Designing a nanobody against a fungal thioredoxin domain

The target, a thioredoxin domain-containing protein from Dothideomycetes: MAQPIPIQSPLHLRALLSSTPVVVADFHATWCGPCHAIAPIFSQLSTTNSTPSSIVFVKIDVDAQKEIAREYGVSAMPTFLVFKEGTVVETVRGANVPALKVVVERARAWGEEISRAKKSREEERKKAEETKKSGEGEEVKGEETTVSGSYGISKGSGWKMSLS

The starting binder, a nanobody (VHH): QVQLQESGGGLVQAGGSLRLSCAASRSNLSIDKTNWYRQPPGMQRELVATIYRNGKTEYADSVKGRFTISRDRARNTVYLQMNSLKPEDTGVYYCNAGIYDASEGLVRDYWGQGTQVTVSS

Predicted complex (target, then binder):
């Protein structure tokens, strides 16, 4: 299973958020002591739980990705955010191993449920298209379920870690 | 709570010197990193200098060789010595620190209110 993916840019994170049902993010810094203390646990959770179609784990250096840290209002580290279909649904602040494990367990379950639902809709669409192909011309409207847009952390003024 | 207070700003002629201080409101703090930022008039805030817990320092290219960040652990105070000042060094200087909280297992980000530095030609 995969190690956490280092986020390279805001576009990189947005691409993962749009393509992956659940993303678990570790916001950290190289100078942050408690970040180093919990990093092996986060890596282990990534290795154990990552499934590209359901849940991926990322790590975000707040000094390298100031725009991302500002967007999600991260002013303490480590901070773990869980994104469900692009929307922040859980936050764990600090090197709290029990809380992180609980949140990851829930995140994995959400990722599996969403992935299963997407596969089921795709199979129904394929059957409808096969029926249309053999039955002449009646078009079945494809229907995709999308989670309502990513609400979440707005662009914040007053980010303490921002270089503006 | 913890508050950071900058001092030492003022008006100085080009070529002059100033020493800024950033004092924390409490003793016995575990400070992982302290930054100095500045905001020139009408511009975005920019990083000037950093000192880490282990004493390592980093500087913006525009101030290397002229500015020195240092720390007095006994007084919980960080300094920015600014020499050979230029008009383009004018701005509001902010202290920013990451302070460890053992009870929460995290490092929190704190900012001072800023001190004005004006360098006249």
């Amino acid at each position: 299973m995969a190690q956490p993916i280092p986020i390279q840019s805001p576009l990189h994170l947005r691409a993962l958020l749009s393509s992956t049902p659940v993303v678990v993010a570790d916001f950290h810094a190289t100078w942050c002591g408690p970040c180093h203390a919990i990093a092996p646990i986060f890596s282990q959770l990534s290795t154990t739980n990552s499934t590209p179609s359901s849940i991926v784990f990322v790590k975000i250096d707040v000094d390298a990705q100031k725009e991302i840290a500002r967007e999600y209002g991260v002013s303490a580290m480590p901070t773990f955010l869980v994104f469900k279909e692009g929307t922040v649904v859980e936050t764990v602040r600090g090197a709290n191993v029990p809380a992180l494990k609980v949140v990851v367990e829930r995140a994995r379950a959400w990722g599996e449920e969403i992935s299963r639902a997407k596969k089921s809709r795709e199979e129904e669409r394929k059957k409808a298209e096969e029926t249309k192909k053999s039955g002449e011309g009646e078009e079945v409207k494809g229907e995709e379920t999308t989670v309502s847009g990513s609400y979440g952390i707005s662009k914040g003024s007053g980010w303490k870690m921002s270089l503006s | 709570q913890v508050q950071l207070q900058e001092s030492g700003g003022g008006l100085v002629q080009a070529g002059g010197s100033l020493r800024l201080s950033c004092a924390a409101s409490r003793s016995n703090l575990s400070i992982d990193k302290t930054n100095w930022y500045r905001q020139p008039p009408g511009m975005q805030r920019e990083l000037v200098a950093t000192i880490y817990r282990n004493g390592k320092t980093e500087y913006a290219d525009s101030v290397k060789g002229r500015f020195t960040i240092s720390r007095d652990r006994a007084r919980n105070t960080v300094y920015l010595q600014m020499n050979s000042l230029k008009p383009e060094d004018t701005g509001v200087y902010y202290c920013n620190a990451g302070i460890y909280d053992a009870s929460e297992g995290l490092v929190r980000d704190y900012w001072g209110q800023g001190t004005q530095v004006t360098v006249s030609s």

The site lies mostly on target loops. Binder D32 and K33 (CDR1) and Y52 (CDR2) gather around target W31, while CDR3 contacts target W31, C32, P34, S75 to M77 and R93 to A95. Numbering is sequential along each chain rather than by an antibody scheme, and all mutations are in the binder. Every structure and outcome here is a computed prediction, untested by experiment. Each design is built on and compared with the current lead, initially the starting nanobody.

Q: What do N96L, Y100I and V107L do together in CDR3?

A: Predicted binding is much weaker. Originally, binder Y100 rests on target P34, binder V107 meets target W31, C32 and P34 and hydrogen-bonds to the M77 backbone, and binder N96 has no stable contact. The variant cannot be placed reliably, and no single mutation can be blamed.

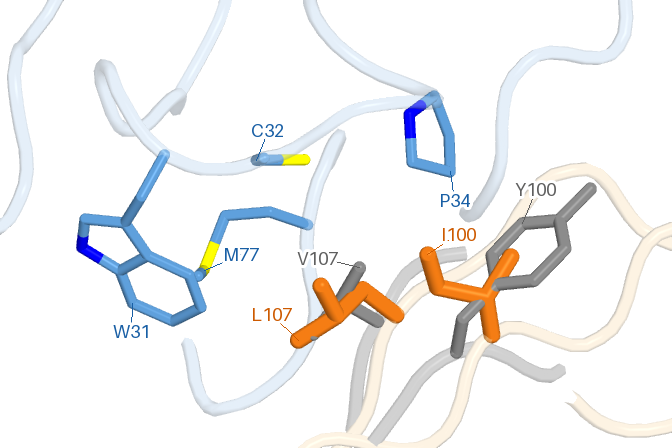
V107L and Y100I, with old side chains gray, new ones orange, and target W31, C32, P34 and M77 blue. Throughout, dashed lines are the polar contacts of just the one model drawn; the text counts only contacts that most of the models share.

Q: How does G105E, in CDR3, fare?

A: It weakens predicted binding greatly. The glycine makes a backbone hydrogen bond with target A95. With the larger, negatively charged glutamate, no trustworthy pose emerges to show why.

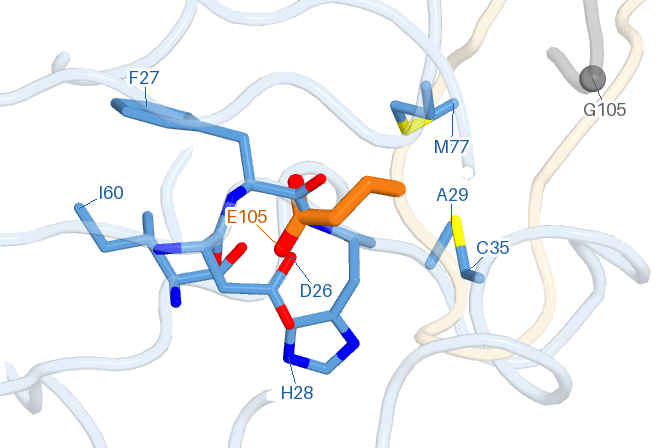
G105E laid onto the earlier pose, with target residues including D26, F27, C35 and M77.

Q: What about N96T, G105R and R108K?

A: Predicted binding is far weaker. In the current lead, binder G105 bonds to target A95 and binder R108 grazes target S75 and A76. The variant's placement is uncertain, and the three effects cannot be separated.

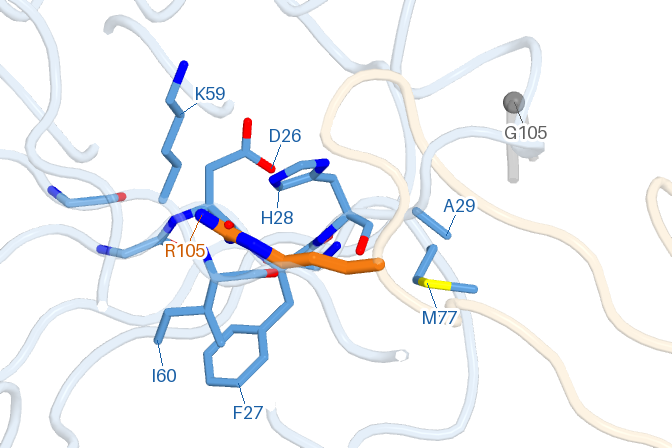
G105R laid onto the earlier pose, with target residues including F27, I60, M77 and T79.

Q: What follows from L106Q in CDR3?

A: Predicted binding is weaker. Leucine lies against target A76, R93 and G94. Glutamine keeps these, reaches target M77, and hydrogen-bonds to T79 and the P78 backbone. Binder R108 gains packing on target A76, while binder D109 loses its packing on target S75. The new bonds may not repay the cost of stripping water from a polar amide.

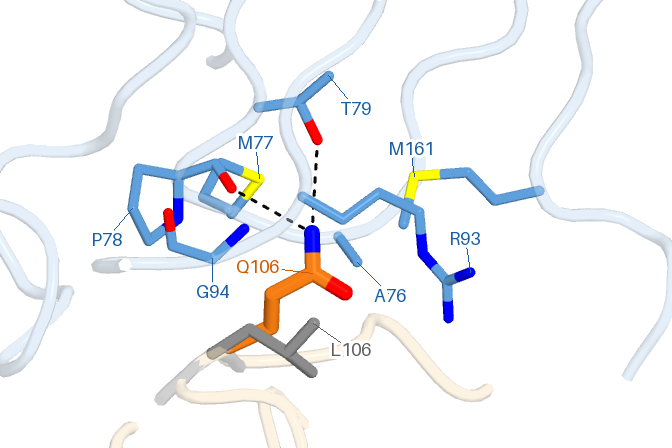
L106Q with target A76, M77, P78, T79, R93 and G94.

Q: How do K33G, Y100E and E104L perform together?

A: They give much weaker predicted binding. Binder K33 lies on target W31 and forms a salt bridge with target D63; glycine loses the bridge and hardly reaches W31. Binder E100 still meets target P34, and position 104 stays peripheral. Binder D32 and L106 gain contacts with target G33 and M77, respectively. Losing lysine is a plausible cause, though not isolated here.

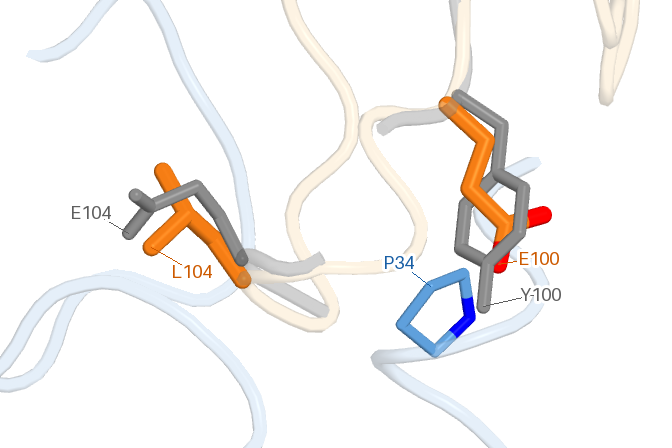
E104L and Y100E with target P34.

Q: What does R108L do in CDR3?

A: Predicted binding weakens sharply. Arginine only brushes target S75 and A76, and leucine brushes these and R93. Such light contacts do not explain the loss.

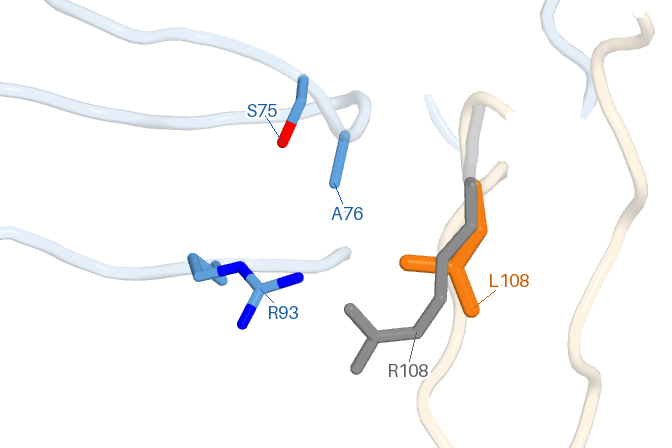
R108L with target S75, A76 and R93.

Q: What happens with K33M in CDR1?

A: The result is far weaker predicted binding, with no dependable pose. Methionine is long and flexible like lysine and could in principle lie on target W31, but it is uncharged. This suggests that the salt bridge to target D63 matters.

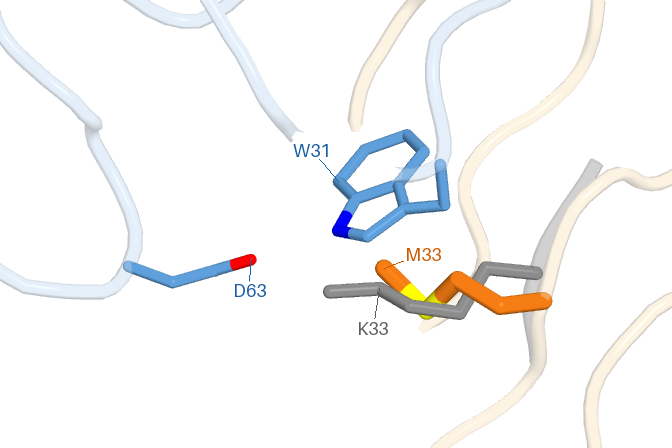
K33M with target W31 and D63.

Q: And K33Y?

A: Predicted binding is again much weaker, and the pose is unresolved. An aromatic ring might suit target W31, but it cannot replace lysine's charge pairing with target D63, which supports the same inference.

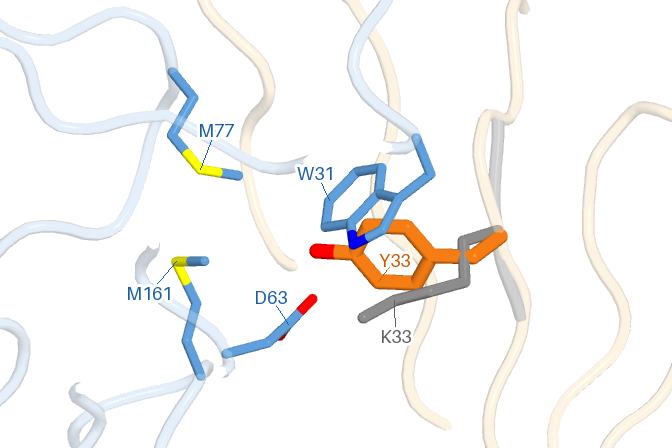
K33Y laid onto the earlier pose, with target W31, D63, M77 and M161.

Q: What is the effect of G105M?

A: It makes predicted binding far weaker. Glycine's backbone bond to target A95 gives way to a complex too uncertain to interpret. Methionine is neutral, so charge alone cannot explain the losses at this position.

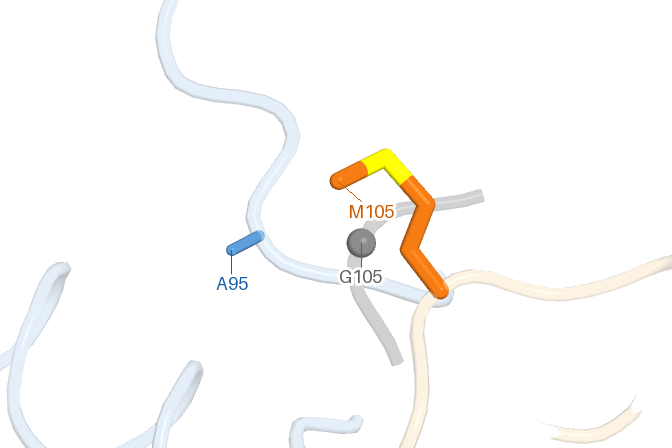
G105M with target A95.

Q: What is the effect of G105W?

A: Predicted binding is stronger, and this design becomes the current lead. Tryptophan keeps the backbone bond to target A95 and adds packing against target P34, A37 and A95. Its flat ring may suit this nonpolar patch in a way that flexible glutamate and methionine do not.

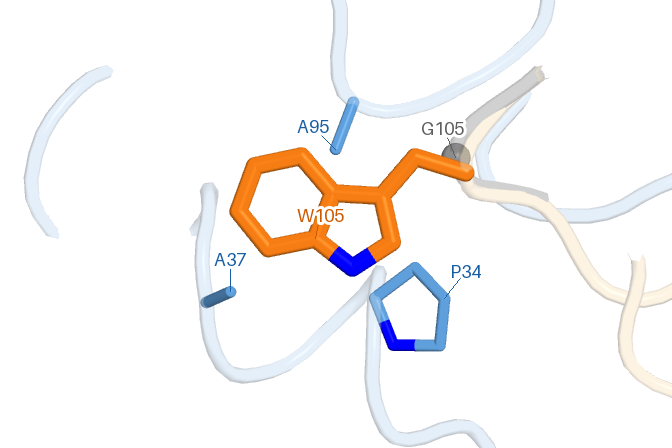
G105W with target P34, A37 and A95.

Q: What do D32Y, G98F and E104L do together?

A: They strengthen predicted binding, and all three join the current lead. Binder D32 contacts only target W31, whereas tyrosine also covers G33 and P34. In CDR3, G98 scarcely reaches target W31, whereas phenylalanine presses on W31 and M77. Binder position 104 remains marginal. Binder W105 gains target N96, and binder D109 loses its hydrogen bond and packing with target S75. Added aromatic packing probably helps, but the credit belongs to the set.

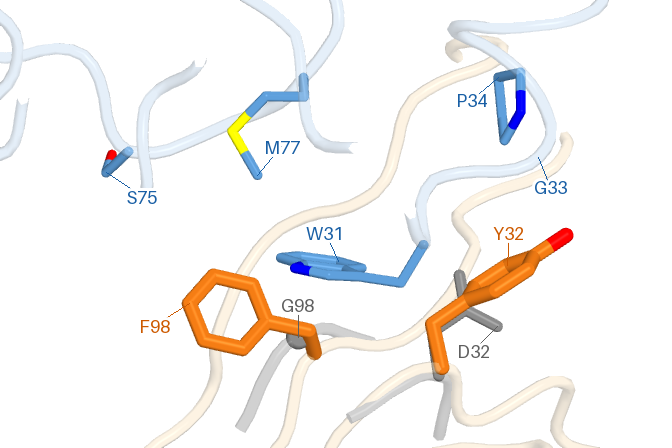
D32Y and G98F with target W31, G33, P34, S75 and M77.

Q: How does F98V fare?

A: Predicted binding is much weaker. Valine retains target W31 but loses M77. Binder Y52 also leaves target W31, and binder Y32 trades packing on target P34 for a hydrogen bond to the G33 backbone. The larger phenylalanine seems to span W31 and M77 and support neighbouring contacts.

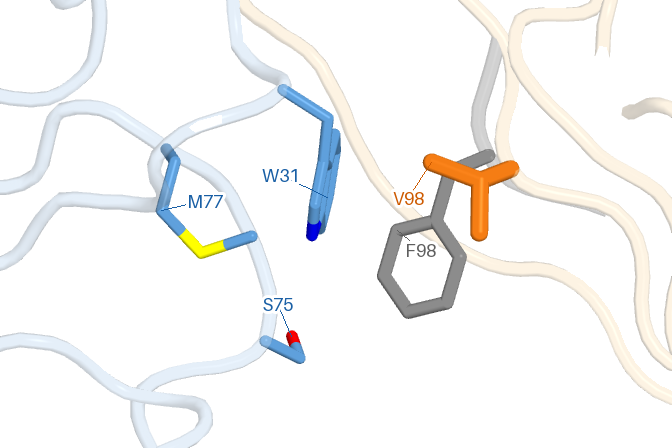
F98V with target W31, S75 and M77.

Q: What comes of D109P in CDR3?

A: It yields stronger predicted binding and is carried into the current lead. The aspartate by now only skims target S75, while proline sits against it. Proline's ring may also steady the loop by restricting its backbone.

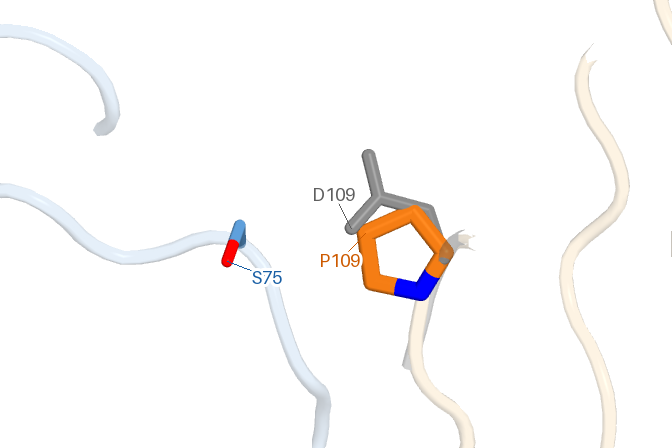
D109P with target S75.

Q: What does L106I do?

A: Predicted binding is about the same, so the current lead keeps leucine. Isoleucine preserves contact with target A76, R93 and G94 and adds M77, while binder P109 gains target A76. Either aliphatic side chain appears to fit.

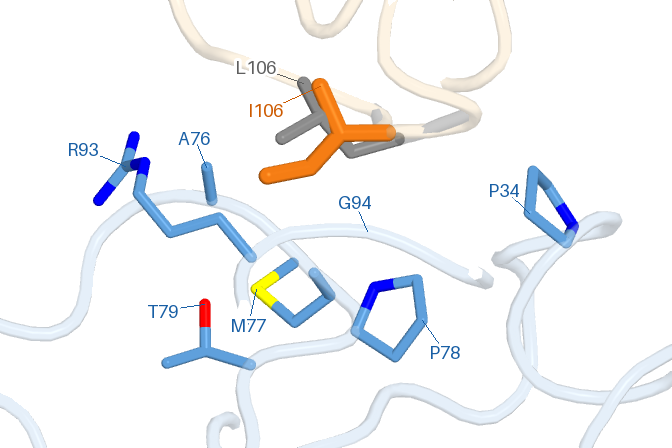
L106I with target residues including A76, M77, R93 and G94.

Q: What about F98Y, L106F and V107I?

A: Together they weaken predicted binding. All three positions keep their contacts, binder I107 adds target W31, and binder W105 adds target G94. The contacts do not explain the decline; extra bulk or the new hydroxyl may fit less comfortably.

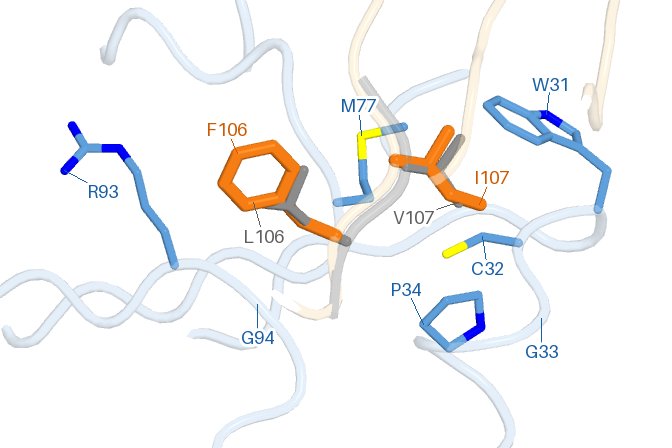
V107I and L106F with target residues including W31, C32, P34, M77 and R93.

Q: What happens with W105G?

A: Predicted binding is essentially unchanged, and the current lead keeps tryptophan. Glycine gives up packing on target A95 and N96 but holds the backbone bond to A95. The mutations adopted since G105W may have made the ring dispensable.

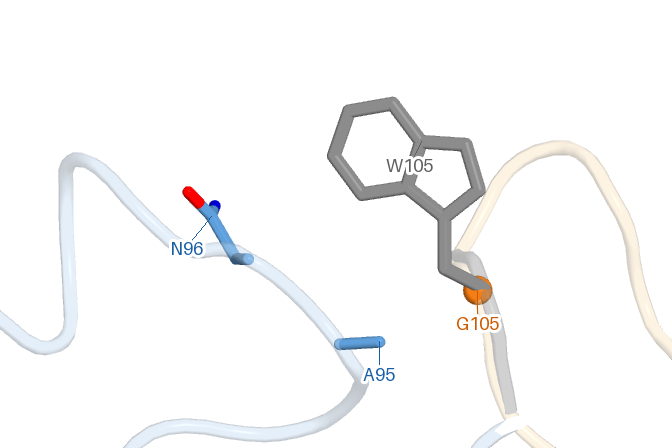
W105G with target A95 and N96.

The best design overall carries D32Y, G98F, E104L, G105W and D109P. Its predicted binding is far stronger than the starting nanobody's, and its interface is modelled with confidence.

Its sequence: QVQLQESGGGLVQAGGSLRLSCAASRSNLSIYKTNWYRQPPGMQRELVATIYRNGKTEYADSVKGRFTISRDRARNTVYLQMNSLKPEDTGVYYCNAFIYDASLWLVRPYWGQGTQVTVSS

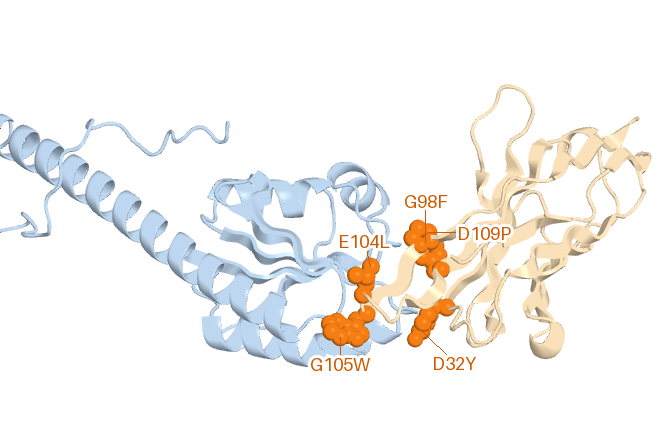
The final complex, with the target pale blue, the binder pale orange and side chains that differ from the start as orange spheres.

Against this target, the predictions favor a binder that surrounds target W31 with aromatic side chains, here Y32, Y52 and F98, and keeps K33 to pair with target D63. Along CDR3, they favor backbone hydrogen bonds from binder 105 and 107 to target A95 and M77, leucine or isoleucine at 106, and proline over aspartate at 109, beside target S75. Tryptophan at binder 105 helps the starting interface, though glycine does about as well in the final one. Binder Y100 and V107 lie on target P34 and are reasonable to retain, although neither is tested alone.

The predictions disfavor replacing binder K33 with a neutral residue, shrinking F98 to valine, and placing glutamate or methionine at 105, glutamine at 106 or leucine at 108. They also disfavor enlarging 98, 106 and 107 together, even though that adds contacts.